# Refining a minibinder against a DUF3303 protein

The starting design is a helical minibinder of 89 residues, set against a DUF3303 domain-containing protein from Streptomycetaceae.

Starting design: SVTLEDLKEAARKNGFPEALLDEVEFVHEMGGVLGLTPEQLAAHLAFLKDGDEKDIINILINGPSKVSPKARREIEEMAASLEEIAKAS

Target: MRVLLTVQMDTEKANKAITGKTLAHTMKSVFERIKPEAAYFGTKDGMRTAYVVFELDEPSDIPTVAEPFFQDLGAKVTFMPVMNFDEVQAGLQKVGAS

Folding the sequences together gives this model.
Amino acid sequence: MRVLLTVQMDTEKANKAITGKTLAHTMKSVFERIKPEAAYFGTKDGMRTAYVVFELDEPSDIPTVAEPFFQDLGAKVTFMPVMNFDEVQAGLQKVGAS
Amino acid sequence: SVTLEDLKEAARKNGFPEALLDEVEFVHEMGGVLGLTPEQLAAHLAFLKDGDEKDIINILINGPSKVSPKARREIEEMAASLEEIAKAS
Repeated sequence: MRVLLTVQMDTEKANKAITGKTLAHTMKSVFERIKPEAAYFGTKDGMRTAYVVFELDEPSDIPTVAEPFFQDLGAKVTFMPVMNFDEVQAGLQKVGAS
Repeated sequence: SVTLEDLKEAARKNGFPEALLDEVEFVHEMGGVLGLTPEQLAAHLAFLKDGDEKDIINILINGPSKVSPKARREIEEMAASLEEIAKAS
């Protein structure tokens, strides 16, 4: 299932992780596992935030993705199912066919 | 590749306050993790300053053709600044 992962980082922990070069290590380690389709790094509500689109194979994978961000970055982590435009159209065709 | 100093200079040229330059460093470091192109870095910076979250999510899901006209202008201005600065470096 395609999901949007949002990682909103605690400012102090993110500062320490950037200075200590552990932020890039944490991101690279997670990204090697989940192989994101796309990612964006910016801010939300004045806090550093990563937006990551990837394929979530099973719900049991959620802790393996979320825990590094909880522990290392004190992050607020969300997973939201998403669809691209073609997937929305396909879904609406299914609704019309039922 | 785009150096951190070039990215900061492009940010300053586009009206970033000094207090926001730490976030430019964050974007530069993560851009290295993802192997972002200069144009992709320009988009990150444009949204860092004045980004609408809806535009960010739409680009991630549907690709860059779905940006608002305002977002496109800001990305293009940042990309032009980066290109000019990188040529002069």

The binder's helix 2 lays Phe26, Met30 and Leu34 into a hydrophobic patch that includes target Leu23, Met27, Phe31 and Phe41. Helix 3 meets the target strand carrying Tyr40, and helix 4 reaches from target Lys44 and Tyr51 across to Asn84 and Phe85.

All structures and binding effects here are computed, not measured, and may be mistaken. Each mutant is built from and compared with the baseline, the best design so far.

## 1. A19S, L20A, H44N and E74R

This mutant scores level with the starting design, which remains the baseline. Binder positions 19, 20 and 74 make no lasting contact with the target. In helix 3, Asn44 preserves the histidine's hydrogen bond to the backbone of target Phe41, but gives up packing against that residue and a backbone hydrogen bond to Tyr40. A smaller polar side chain seems adequate here.

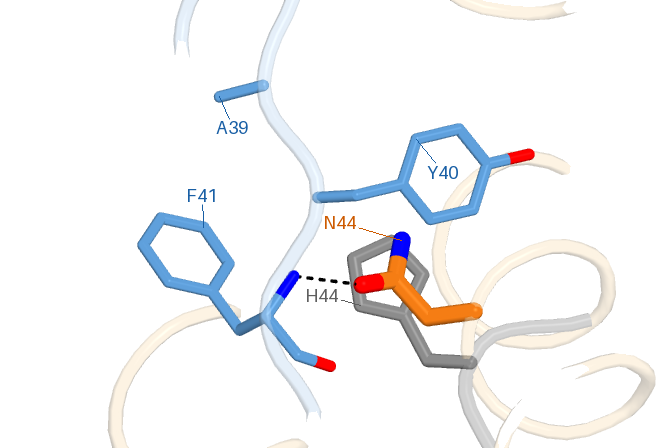
H44N beside target Ala39, Tyr40 and Phe41, with the old side chain gray, the new one orange and target residues blue. Only one of the repeated predictions is pictured each time, with dashes for its possible hydrogen bonds; the text goes by what most predictions agree on, which may be fewer bonds.

## 2. L48F

Predicted affinity decreases with L48F. Leu48, in binder helix 3, lies against target Gly42 and Thr43 and makes a backbone hydrogen bond to Tyr40. The mutant cannot be placed reliably, perhaps because a rigid ring is too bulky so near the strand. Leucine stays.

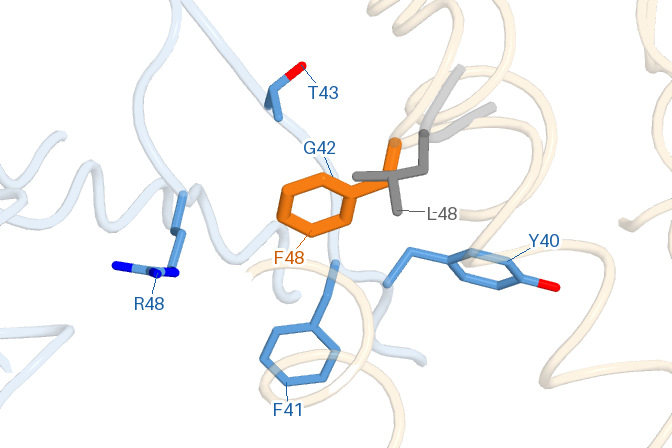
L48F near target Tyr40, Gly42 and Thr43.

## 3. E29D, A43M, E53W and L60Q

These substitutions score far below the baseline and are dropped. The binding arrangement becomes uncertain, so only the old contacts offer clues. Tryptophan cannot reproduce binder Glu53's salt bridge to target Lys44, and glutamine brings a polar amide where Leu60 meets target Ala38, Ala39, Tyr40 and Tyr51. Either could hurt, but their effects cannot be separated from those of E29D and A43M.

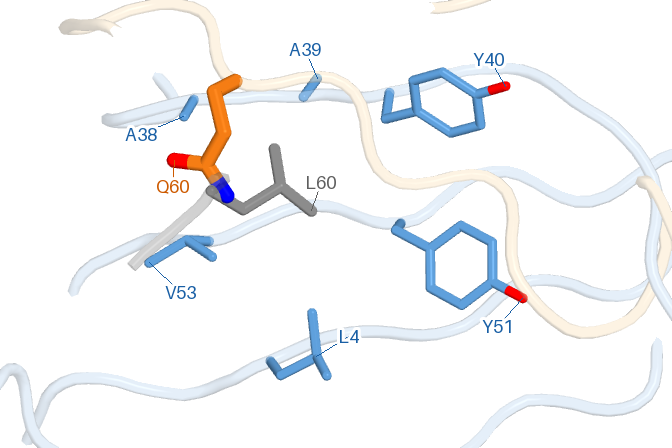
L60Q overlaid on the baseline pose, near target Ala38, Ala39, Tyr40 and Tyr51.

## 4. F26Y

F26Y leaves predicted affinity about the same. In binder helix 2, tyrosine keeps most of phenylalanine's neighbours, including target Leu23 and Phe41. It adds a hydrogen bond to the backbone of target Thr49 but loses touch with Ile18. The bond may only repay the cost of taking a hydroxyl out of water. Phe26 is retained.

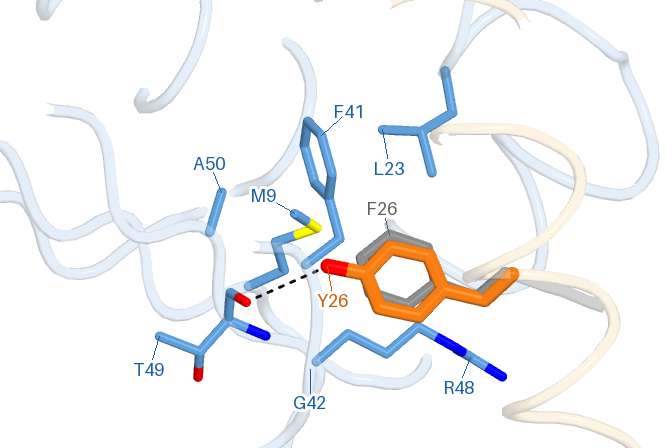
F26Y among target Met9, Leu23, Phe41 and Thr49.

## 5. F26H, E29D, L48F and L60H

By the model, this mutant is far less likely to bind, and it is set aside. No dependable complex emerges. Polar histidines replace two hydrophobic binder residues, Glu29 is shortened beside target Ala24, and L48F has already underperformed alone. Poorer packing is a plausible cause, though each substitution's share is unknown.

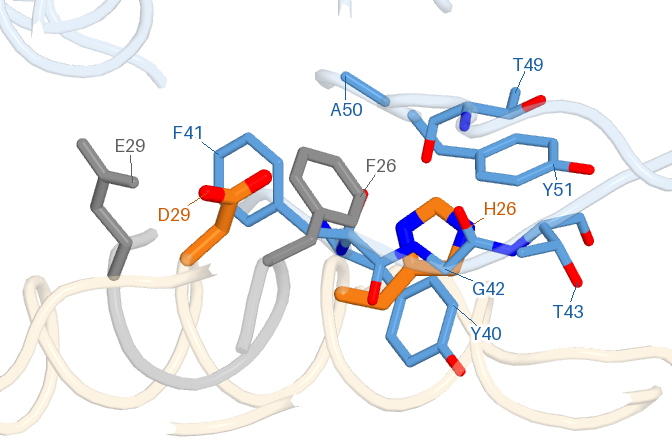
F26H and E29D overlaid on the baseline pose, with target Tyr40, Phe41, Thr49 and Tyr51.

## 6. F26L

The F26L mutant is expected to be a weaker binder and is not kept. Its placement is unresolved. Leucine is hydrophobic too, but probably fills the space between target Leu23 and Phe41 less well than a broad ring. Given that tyrosine is tolerated, aromatic shape appears to matter.

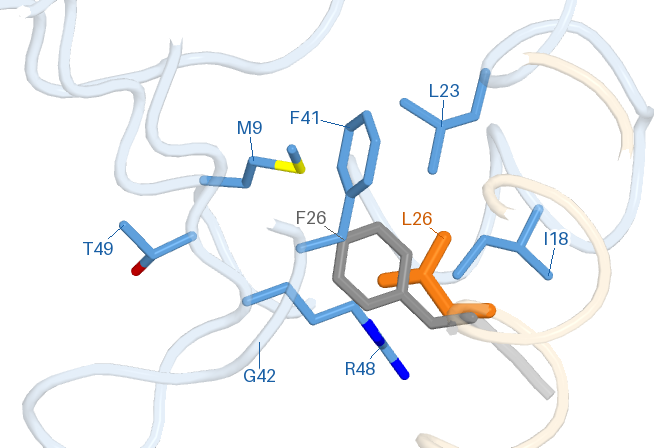
F26L overlaid on the baseline pose, among target Ile18, Leu23 and Phe41.

## 7. L60Y

L60Y underperforms heavily in silico, leaving the baseline unchanged. Leu60, in binder helix 4, faces the target's strands at Ala38, Ala39, Tyr40 and Tyr51. With tyrosine, the model finds no convincing fit, suggesting too little room for a large ring.

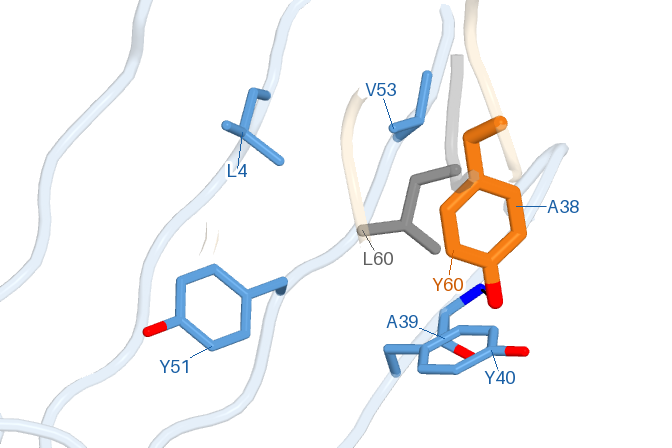
L60Y facing target Ala38, Ala39, Tyr40 and Tyr51.

## 8. L60A

Predicted affinity increases greatly with L60A, and this mutant becomes the baseline. Of leucine's target partners, alanine keeps only Tyr40. Contacts also shift along binder helix 2: Glu25 gains a salt bridge to target Lys21, and Phe26 trades target Met9 and Gly42 for Ala24 and Met27.

A small side chain may let the whole binder settle differently, which would fit the poor showing of the mutants with tyrosine, glutamine or histidine here. A residue with many contacts can still be too large for its site.

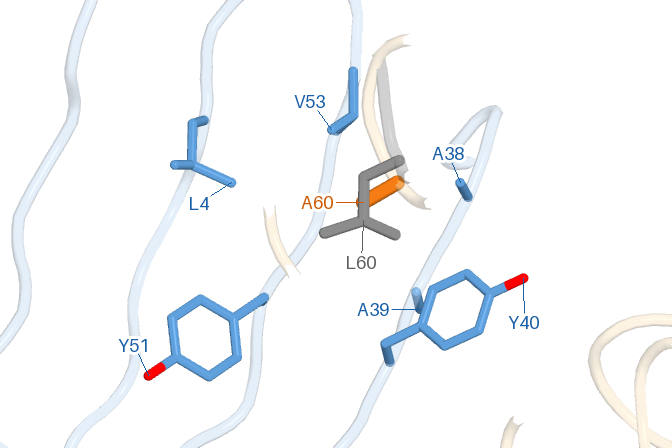
L60A facing target Ala38, Ala39, Tyr40 and Tyr51.

## 9. V33I

V33I scores on a par with the baseline. At this helix 2 position, valine and isoleucine both rest against target Lys28. The extra carbon finds no new partner, and valine stays.

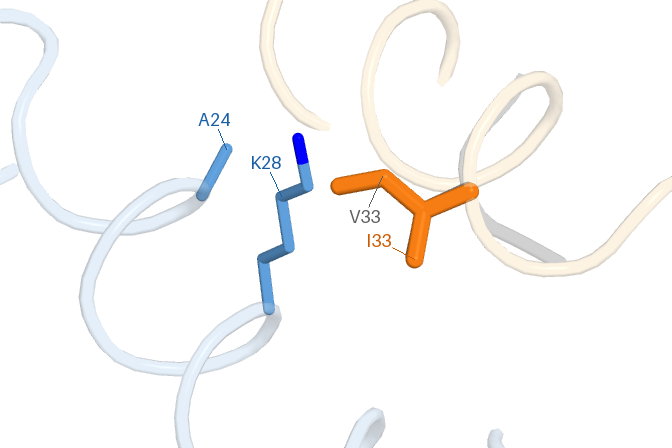
V33I beside target Ala24 and Lys28.

## 10. I59L

With I59L, the design is expected to be a much weaker binder, so isoleucine is retained. Both isomers touch target Tyr40 from helix 4. Elsewhere, binder Phe47 loses contact with that tyrosine, while binder Lys66 gains contact with target Phe85. These modest shifts do not readily explain so large a drop.

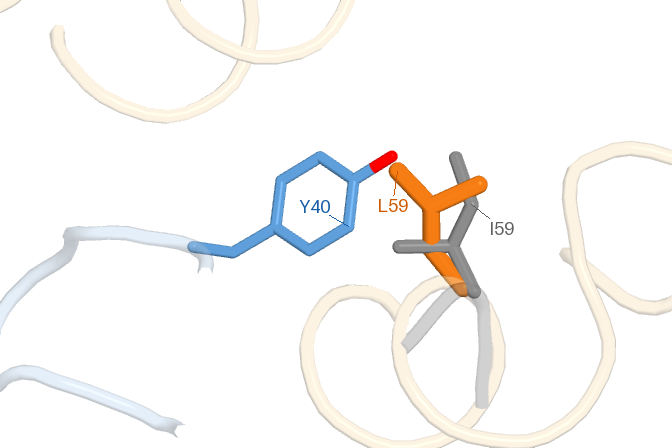
I59L next to target Tyr40.

## 11. N62T

N62T scores far below the baseline and is discarded. Asn62, in binder helix 4, leans on target Asn84 and hydrogen-bonds to the backbone of Phe85. Threonine merely grazes Phe85, and binder Ile61 also parts from Asn84. The shorter, branched side chain probably cannot reach to make the bond that secures this edge of the interface.

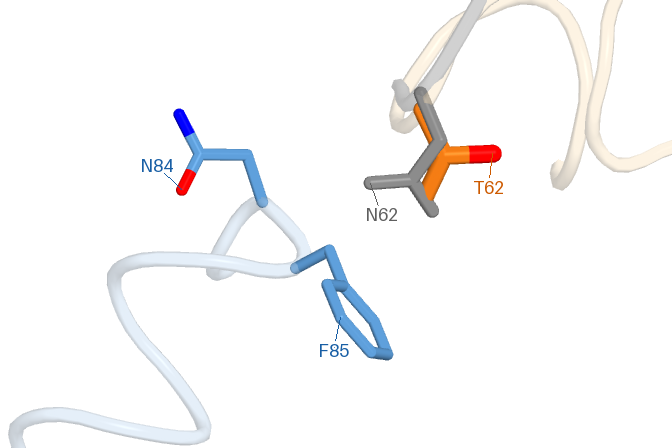
N62T beside target Asn84 and Phe85.

## 12. E23D

E23D outperforms the baseline in silico and is carried forward with L60A. Like glutamate, aspartate at this helix 2 position touches target Ile18 and forms a salt bridge with Arg48. Binder Asp22 also gains a salt bridge to target Lys21. The shorter acid may hold this part of the helix in a better position for pairing charges.

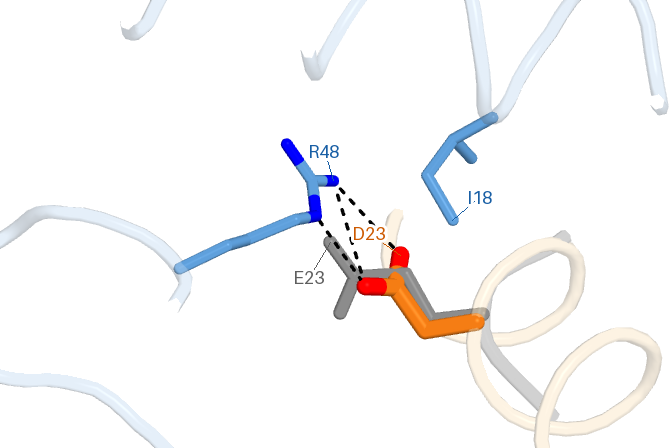
E23D with target Ile18 and Arg48.

## 13. L34S, E53D, I57V and I59P

Predicted affinity decreases sharply, and none of these substitutions is kept. The model cannot settle on a bound arrangement. Serine removes the hydrophobic bulk that binder Leu34 offers target Phe31, aspartate shortens the reach toward target Lys44, and valine trims a side chain touching target Leu4 and Tyr51. Proline may also distort helix 4. Any of these could contribute.

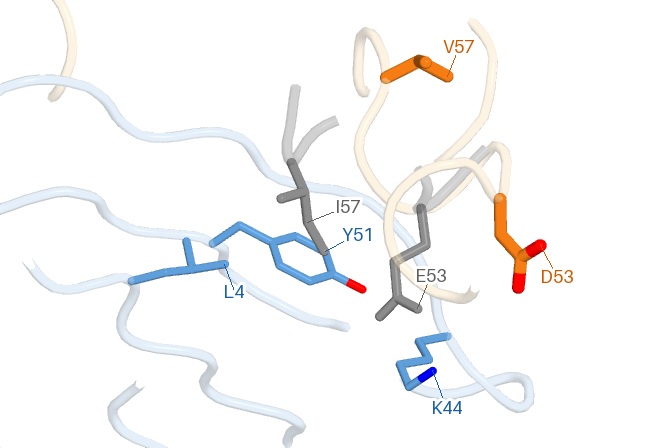
E53D and I57V near target Leu4, Lys44 and Tyr51.

## 14. E53K

E53K makes the design far less likely to bind, by the model, and glutamate stays. From binder helix 4, Glu53 forms a salt bridge with target Lys44 and a hydrogen bond with Tyr51. The mutant yields no trustworthy structure of the complex, but reversing the charge presumably turns attraction to Lys44 into repulsion.

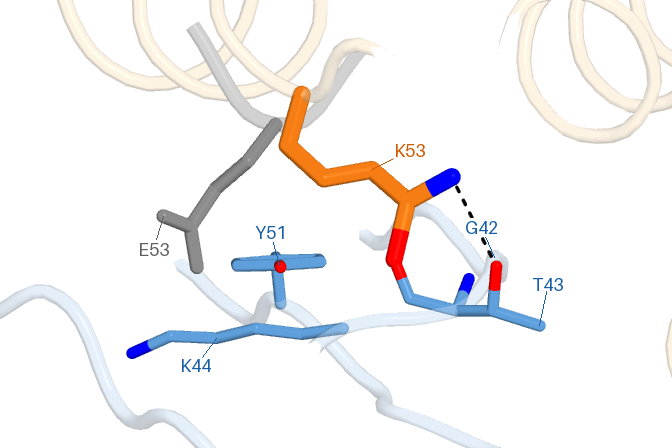
E53K near target Lys44 and Tyr51.

## 15. D23S

D23S underperforms in silico, so Asp23 remains. Serine only brushes target Ile18 and Arg48, and the salt bridge disappears. Since glutamate and aspartate both make that bridge, negative charge appears useful at this binder position, and shortness alone seems insufficient.

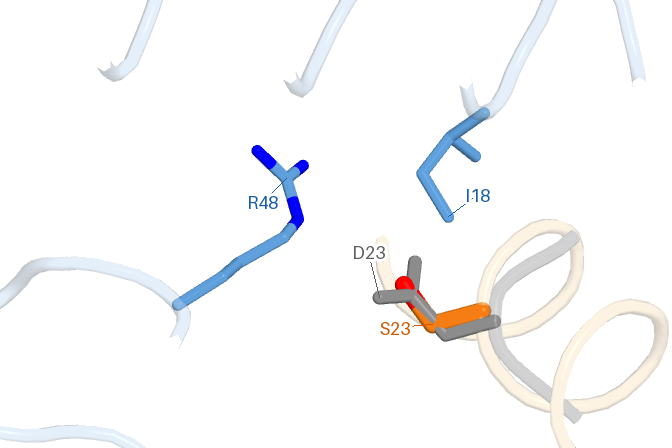
D23S with target Ile18 and Arg48.

## 16. V33F, Q40E, H44N and I59M

This mutant is expected to be a stronger binder and becomes the baseline. Binder Phe33 keeps valine's contact with target Lys28 and extends to Phe31 and Glu32, while binder Glu29 gains a salt bridge to Lys28. Asn44 hydrogen-bonds to the target backbone at Phe41, whereas the outgoing histidine uses Ala39. Binder Glu40 only skims target Tyr40, and Met59 maintains isoleucine's contact with that ring.

Wider coverage of the target helix by Phe33 is an appealing explanation, but no mutant isolates it, so the gain belongs to the group.

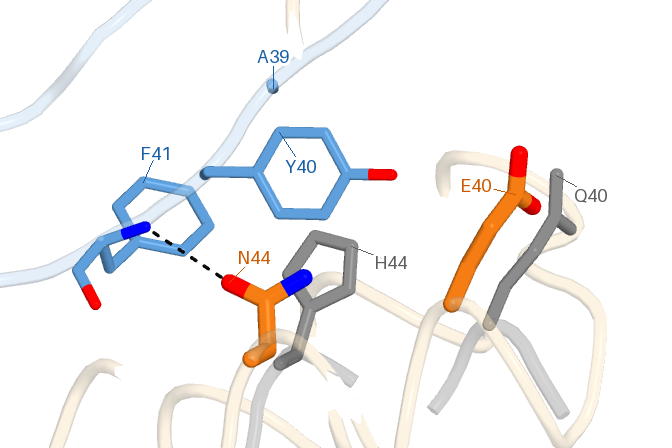
H44N and Q40E beside target Ala39, Tyr40 and Phe41.

## The resulting design

Mutant 16 is the best design overall, with predicted affinity far above that of the start and a confidently modelled interface. It carries E23D, V33F, Q40E, H44N, I59M and L60A.

Final design: SVTLEDLKEAARKNGFPEALLDDVEFVHEMGGFLGLTPEELAANLAFLKDGDEKDIINMAINGPSKVSPKARREIEEMAASLEEIAKAS

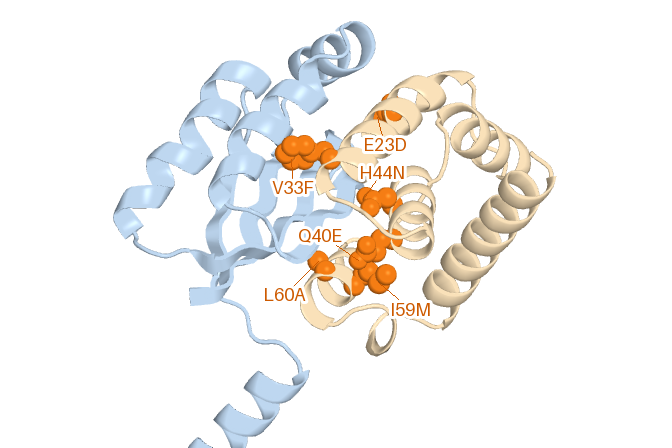
The final complex, with the target pale blue, the binder pale orange and side chains that differ from the start as orange spheres.

## What this target wants from a binder

On helix 2, the predictions favor phenylalanine or tyrosine at position 26, facing target Leu23 and Phe41, and an acid at 23, preferably aspartate, for target Arg48. Binder Met30 and Leu34 continue the hydrophobic face, as does Phe33, which is supported only in combination. On helix 3, either histidine or asparagine at 44 can hydrogen-bond to the target backbone.

On helix 4, they favor glutamate at 53 for target Lys44 and Tyr51, a small alanine at 60 against target Tyr40, and asparagine at 62 for the backbone of target Phe85.

They disfavor bulky rings at binder positions 48 and 60, a positive charge at 53, serine at 23, leucine at 26 and threonine at 62. Position 59 also calls for care: methionine is accepted in combination, yet the seemingly mild change from isoleucine to leucine is predicted to weaken binding greatly.